A proline in a helix of the transcription elongation factor GreA, with a leucine beside it and strand tyrosines and acidic loop residues nearby, marked the site for an 89-residue helical minibinder. Every structure and outcome described here was computed, and none was tested experimentally.

Target sequence: MRKHRLTAESLENLKSEYNNLVNVDRVEVIEEIKAARANGDLSENADYETALDKQKVIEGRIAEIKVILDNHEIISSEGTSDSSGVVKIGSKVKILEIDENMEYGYEILGSVDNNPSMGRISNECPLAKAMLGRKVGEVVEVQNIAAPYKVKILEIL

Starting binder sequence: GLSPAQQKLLRRILYGMRRALVIHLPQPPAELMRAIQEFRNDVGKADAAKRKAFMEKIQSLMNFENEDLRREMQELVARYKRLEAAAAQ

Predicted starting complex, target first:
């Protein structure tokens, strides 16, 4: 099978999408199907058919991403973000949220021009503070919050 | 009670709320963070009344100036409400 050629960023986006599809969207649509079937709603199974169509899309995308994840190669992009070996402002990092076994990619920026919903987080947020100055392989704790938790730095990109 | 699948989904929703607060805010509100974590620990024991009380408490604490955070939290609340509707079947 021919390998899919991806940037590191594209791979991270696919992994994140895959995790969300499997752990959230798939589970949610199964519950929607159950609700549509068990509900006394008289709307002619339109909700049921819509939920089934959603399920088909979700399962198809999961299968497609799985093929890519199992058979890919990383192509370089120009302008790698780090040659120093430590996380700093400007770094792009990949982490593992240990308790949830979820991988995320972040770019750490200063206090302006960040967009956390797109993975561009401020150096002032608790997650960024925990990672700054750390190296690949380190397990660090996100502190100064009510429920500290651990992340592992997988890559500095 | 919730099925194991519903409990897993609920834990994922609660985790998403914590993640959103941690990446969007320099100082996530302590009361909100604590409420989320405490309820996450009790998901398997929480009946429908506890789940409704939790959601009401969380929504009363969700007063964010950050529009992106507000939108992300509202989507998570919507997922929670759909889970509650499914559990009532």
């Amino acid at each position: 099978m021919r390998k899919h050629r991806l940037t590191a960023e594209s791979l991270e986006n696919l992994k994140s999408e895959y995790n969300n599809l499997v752990n959230v969207d798939r589970v949610e649509v199964i519950e929607e199907i159950k609700a549509a079937r068990a509900n006394g709603d008289l709307s002619e199974n339109a909700d049921y058919e819509t939920a089934l169509d959603k399920q088909k899309v979700i399962e198809g995308r999961i299968a497609e991403i799985k093929v890519i994840l199992d058979n890919h190669e990383i192509i370089s992009s120009e302008g790698t973000s780090d040659s120093s070996g430590v996380v700093k402002i400007g770094s792009k990092v990949k982490i593992l949220e240990i308790d949830e076994n979820m991988e995320y990619g972040y770019e750490i920026l200063g206090s302006v021009d960040n967009n956390p919903s797109m993975g561009r987080i401020s150096n002032e947020c608790p997650l960024a503070k925990a990672m700054l100055g750390r190296k690949v392989g380190e397990v660090v704790e996100v502190q100064n919050i009510a429920a500290p938790y651990k992340v592992k730095i997988l890559e500095i990109l | 009670g919730l099925s194991p699948a519903q409990q897993k989904l609920l834990r994922r929703i609660l985790y998403g709320m914590r993640r959103a607060l941690v990446i969007h805010l320099p100082q996530p509100p302590a009361e909100l963070m604590r409420a989320i974590q405490e309820f996450r620990n009790d998901v398997g024991k929480a009946d429908a009344a506890k789940r409704k009380a939790f959601m009401e408490k969380i929504q009363s604490l969700m007063n964010f100036e950050n529009e992106d955070l507000r939108r992300e939290m509202q989507e998570l609340v919507a997922r929670y409400k759909r889970l509650e509707a499914a559990a009532a079947q």

Each mutant carried one substitution and was compared with the running best, initially the starting design. I23L changed a residue in the binder's first helix that lay against target Tyr106, Pro116 and Ile121. The substitution was predicted to be harmless but brought no gain, and was not kept. Leucine retained Tyr106 and Ile121 but not Pro116, and binder Val22 lost target Leu127. This hydrophobic patch apparently accepted either isomer.

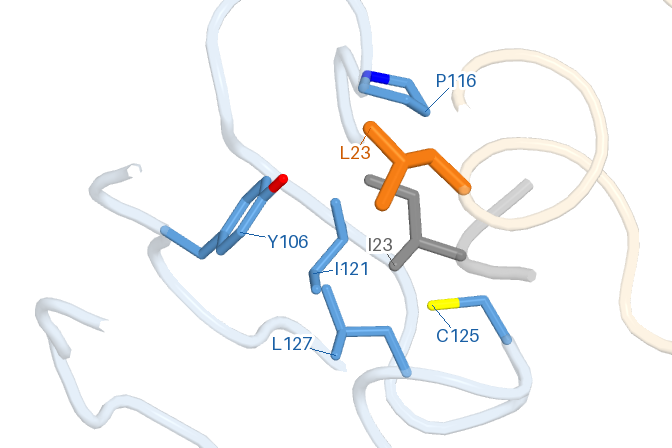
I23L, with the old side chain in gray, the new one in orange, and target Tyr106, Pro116, Ile121, Cys125 and Leu127 in blue. Dashes in these pictures mark polar contacts in a single prediction; the text goes by what most predictions agree on, which may be fewer bonds.

H24S replaced the adjacent histidine, which rested on target Pro116 and hydrogen-bonded to Ser117. This mutant ranked higher and became the running best. Serine kept only the Pro116 contact, but binder Ile23 reached target Leu127, and binder Arg18 and Arg40 formed salt bridges with target Asp99. A smaller side chain may have let the helix settle more favorably.

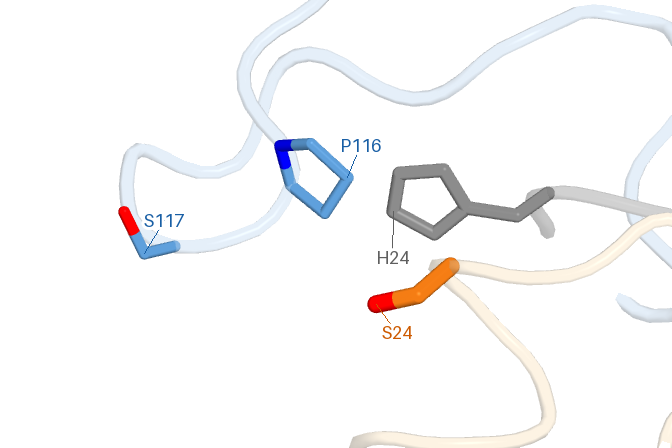
H24S beside target Pro116 and Ser117.

In the second helix, M33F put an aromatic ring in place of a methionine that contacted target Ile145. The calculation strongly disfavored it. Phenylalanine touched Ala146 and Ala147 as well as Ile145, but binder Val22, Ile23 and Arg40 lost target Pro126, Leu127 and Asp99, respectively. The rigid ring probably fitted this loop only by disturbing the interface elsewhere.

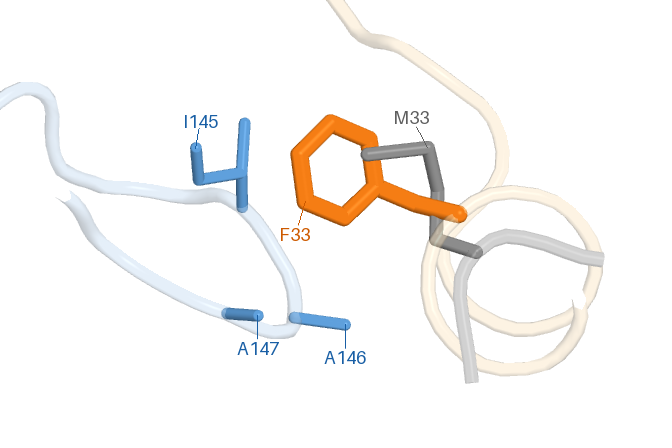
M33F with target Ile145, Ala146 and Ala147.

F54Q altered a third-helix residue that had no persistent contact with GreA. Predicted affinity was lower. Glutamine also stayed clear of the target, and the salt bridges to Asp99 disappeared. The phenylalanine may have supported the binder's own fold, which would make the effect indirect.

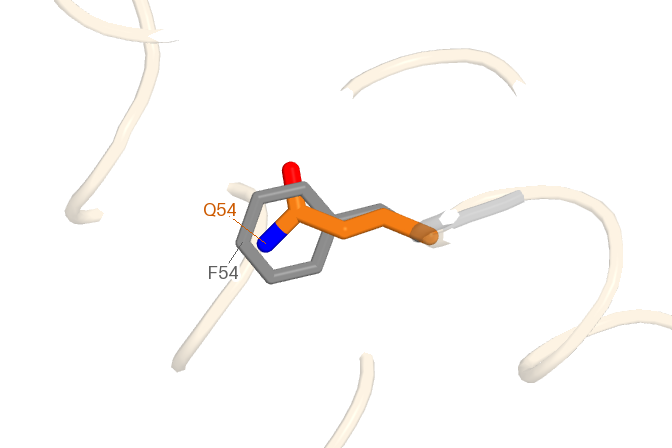
F54Q, with the old binder laid onto the new pose and no target residue close enough to draw.

Binder Arg19, in the first helix, lay along target Tyr104 and hydrogen-bonded to Tyr106 before the substitution R19I. The change was predicted to be severely damaging, and the mutant could not be placed reliably on the target. A short, branched hydrocarbon presumably lacked both the reach and the polar tip that suited these tyrosines.

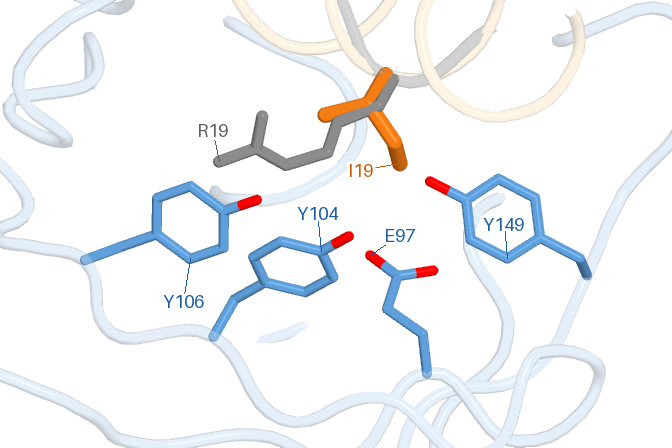
R19I laid onto the earlier design's pose, with target Glu97, Tyr104, Tyr106 and Tyr149.

M33K introduced a charge where the binder's methionine met target Ile145. It ranked far lower, and the model gave no dependable binding arrangement. Lysine is long and flexible like methionine, so the likely difficulty was holding its charged amine against a nonpolar surface.

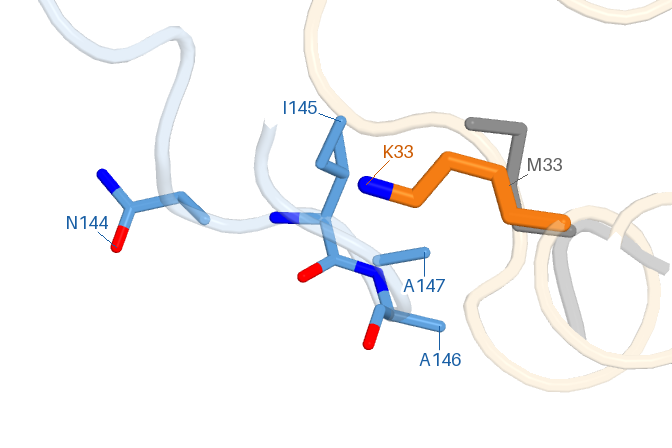
M33K laid onto the earlier design's pose, near target Asn144, Ile145, Ala146 and Ala147.

Y15R exchanged a first-helix tyrosine that hydrogen-bonded to target Glu97 and lay against Glu97, Glu100 and Tyr104. The mutant was disfavored by the calculation. Arginine formed a salt bridge with Glu100 but gave up the other partners, while binder Arg19 gained packing against target Tyr106. Complementary charge seemed a poor substitute for the broad ring and its hydroxyl.

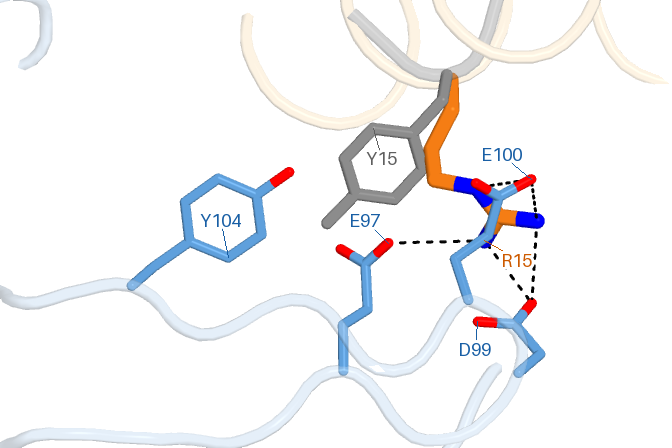
Y15R among target Glu97, Asp99, Glu100 and Tyr104.

V22L enlarged the first-helix valine nestled among target Pro126, Leu127 and Tyr149. Predicted affinity was much lower. Leucine kept Pro126 and Tyr149 but lost Leu127, binder Pro28 parted from target Ile145, and the Asp99 salt bridges were lost. Even one extra carbon appeared to be more than this hollow could accommodate.

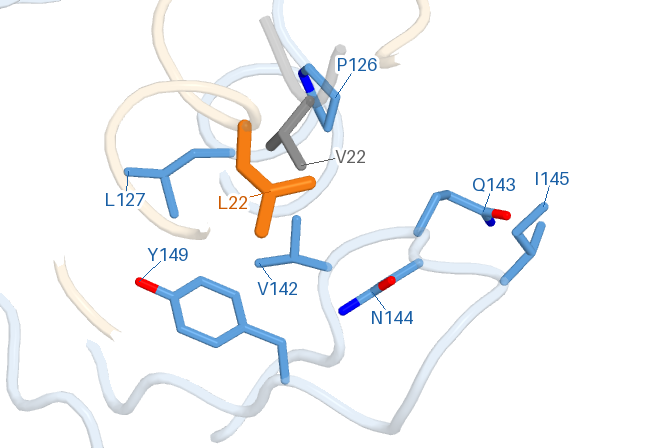
V22L with target residues including Pro126, Leu127, Ile145 and Tyr149.

V22W placed an indole at the same position, where valine met target Pro126, Leu127 and Tyr149. It was predicted to be very harmful, and no trustworthy pose emerged. Together with the leucine result, this suggested a tight limit on size.

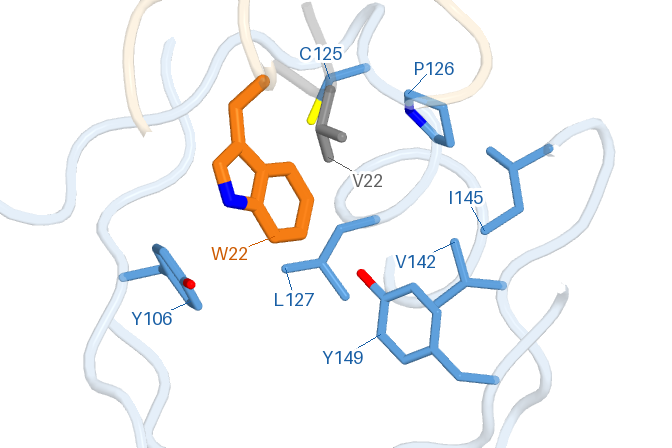
V22W with target residues including Tyr106, Pro126, Leu127 and Tyr149.

In the loop after the first helix, L25G removed a side chain that only grazed target Cys125 and Pro126. The mutant ranked lower. Glycine remained at the fringe of the same residues, but binder Val22 lost target Pro126 and binder Arg40 lost Asp99. Added backbone flexibility may have loosened the neighboring interface.

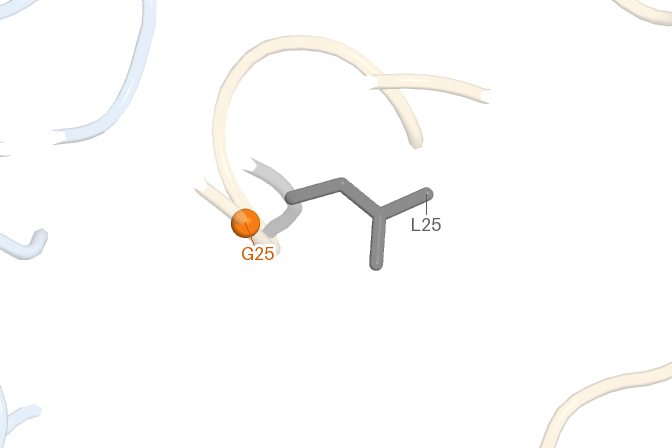
L25G, with no target residue near enough to be drawn.

R12Y changed a first-helix arginine in glancing contact with target Glu100 and Met102. The calculation disfavored the substitution. Tyrosine lay against target Asn23 and Val24 instead, binder Gln6 and Arg79 engaged target Glu31 and Asp25, respectively, and the Asp99 salt bridges were lost. The new contacts outside the main site may have drawn the binder away from a better fit.

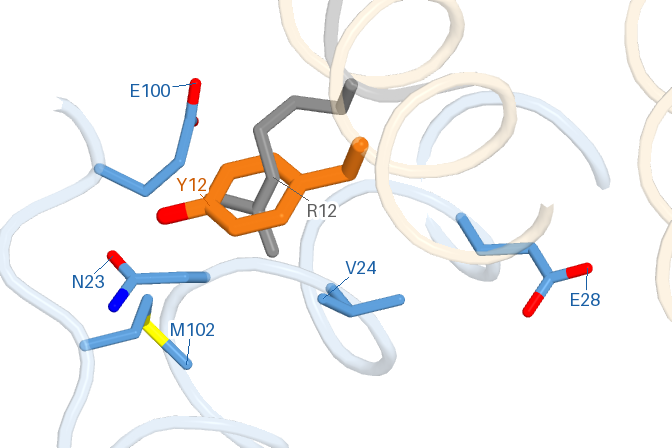
R12Y with target Asn23, Val24, Glu28, Glu100 and Met102.

Earlier in that helix, L9K replaced a leucine with no lasting target contact in the running best. It was predicted to be harmful. Lysine found no partner either, and the Asp99 salt bridges again disappeared. Contacts at the substituted position did not explain the result.

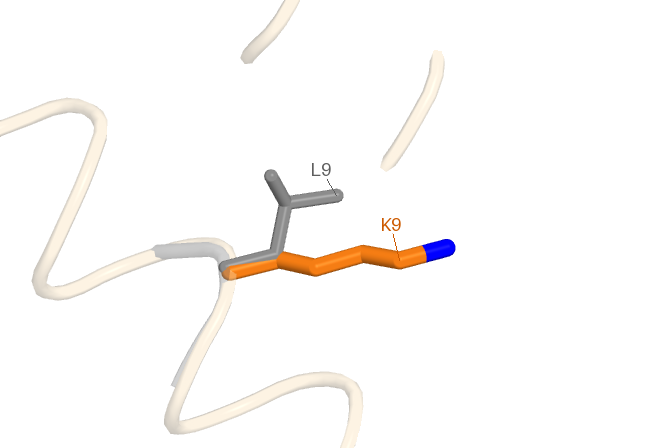
L9K, with the old binder laid onto the new pose and no target residue within drawing range.

R79N shortened a fourth-helix residue that did not consistently touch GreA. Predicted affinity was lower. Asparagine made no stable contact, yet the binder shifted, losing the Asp99 salt bridges and the contact between its Ile23 and target Leu127. Removing a positive charge may have mattered against this acidic target, although the cause was unclear.

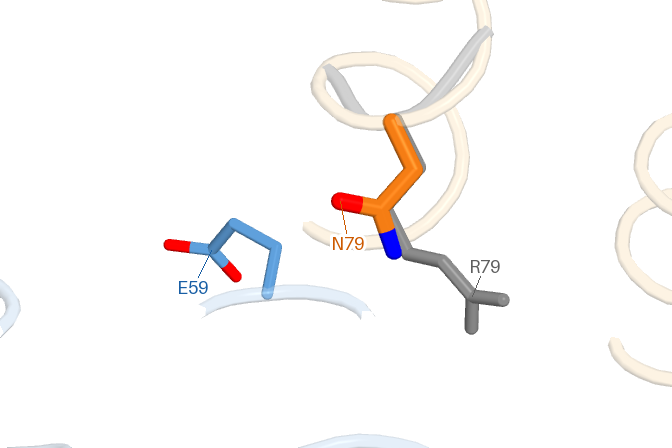
R79N and target Glu59, with the old binder laid onto the new pose.

R40Y replaced the second-helix arginine that formed salt bridges with target Asp99 and Glu100. This mutant ranked far lower. Tyrosine had no regular partner, and binder Arg18 also lost Asp99. The acidic loop most likely called for a long, positively charged side chain here.

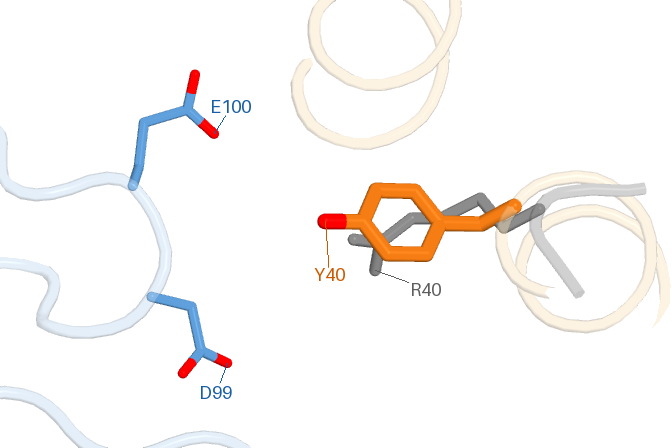
R40Y with target Asp99 and Glu100.

R82A trimmed a fourth-helix arginine that only brushed target Glu32. The substitution was predicted to be advantageous and joined H24S in the running best. Alanine made no sustained contact, and the bridge from binder Arg40 to target Asp99 was lost, so that particular bridge was evidently dispensable. The contacts offered no clear reason for the gain.

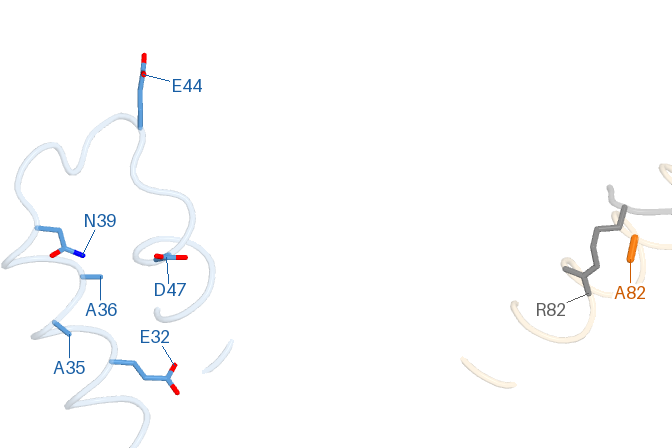
R82A with target residues including Glu32, Ala35, Ala36 and Asn39.

M33F was then made in this new background, where the methionine still lay against target Ile145. Again it was strongly disfavored. The ring added Ala146 and Ala147 as before, while binder Tyr15 moved from target Asp99 to Glu97, binder Arg19 gained a hydrogen bond to Tyr106, and binder Arg18 lost Asp99. In both backgrounds, the bulkier residue seemed to force a costly rearrangement along the first helix.

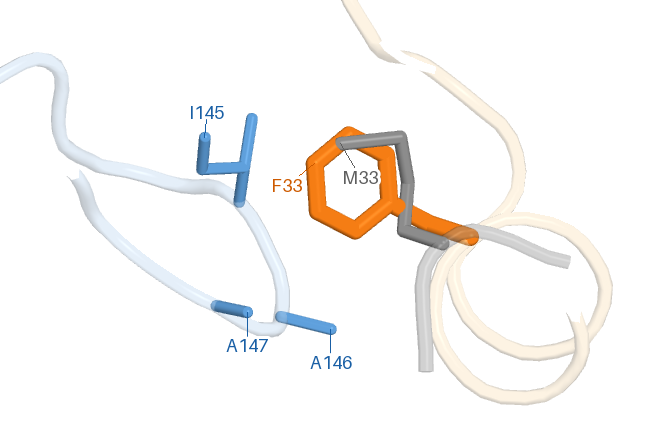
M33F in the R82A background, with target Ile145, Ala146 and Ala147.

S24Y returned a ring to the end of the first helix, where serine now only skimmed target Pro116. The mutant ranked lower. Tyrosine lay against Pro116 and Ser117 and hydrogen-bonded to the Ser117 backbone, but binder Tyr15 traded target Asp99 for Glu97 and Tyr104, and binder Arg18 lost its Asp99 bridge. As with histidine, a large side chain apparently gained local contacts at the expense of the overall fit.

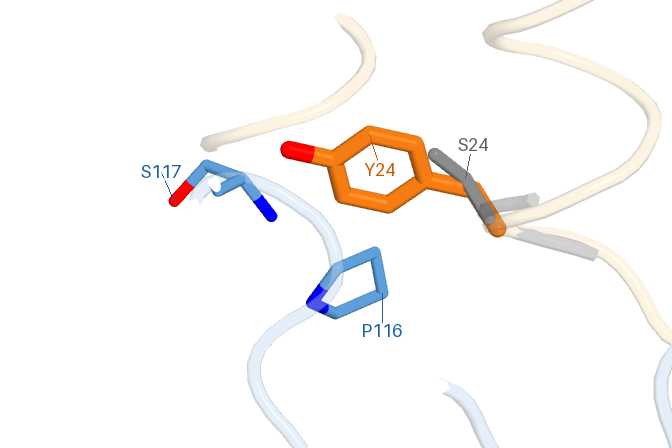
S24Y beside target Pro116 and Ser117, with the old binder laid onto the new pose.

The best design overall carried H24S and R82A, and its predicted affinity was far higher than that of the starting design. Its interface was modelled with confidence.

Final binder sequence: GLSPAQQKLLRRILYGMRRALVISLPQPPAELMRAIQEFRNDVGKADAAKRKAFMEKIQSLMNFENEDLRREMQELVARYKALEAAAAQ

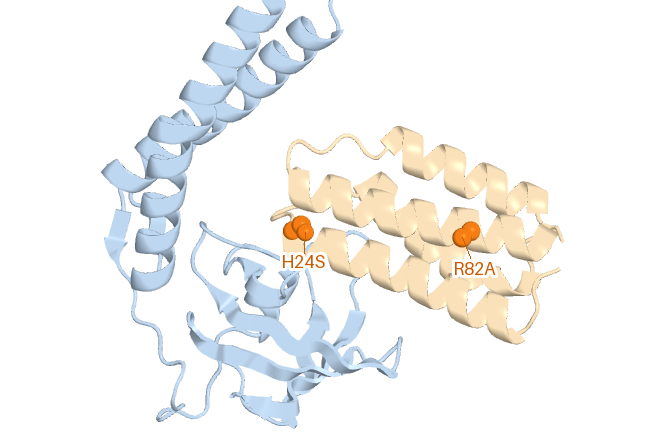
The whole final complex, with GreA in pale blue, the binder in pale orange, and the side chains changed by H24S and R82A as orange spheres.

Taken together, the predictions favored a binder whose first helix spanned a hydrophobic patch and an acidic edge on GreA. On the hydrophobic side, binder Val22 sat among target Pro126, Leu127 and Tyr149, and binder Ile23 covered Tyr106, Pro116, Ile121 and Leu127. Binder Pro28 and Met33 met target Ile145, and binder Gln37 met Ala147. The calculations preferred a small nonpolar residue at position 22, accepted isoleucine or leucine at 23, and favored flexible, uncharged methionine at 33.

On the acidic side, binder Tyr15 lay against target Asp99 and Glu100 and hydrogen-bonded to the Asp99 backbone. Binder Arg18 paired with target Glu97 and Asp99, and binder Arg19 with Glu97 and Glu100, each also resting on a target tyrosine. Tyrosine was preferred at 15 and arginine at 19 and 40, although Arg40 was not among the steady contacts of the final model. Positions 18, 28 and 37 were not varied.

At the margins, the predictions favored small residues at 24 and 82. They weighed against extra bulk at 22, a ring or a positive charge at 33, and glycine at 25. They also disfavored the substitutions tried at 9, 12, 54 and 79, where the original residues had little or no target contact. Added local contacts were not enough to raise predicted affinity when the rest of the interface was disturbed.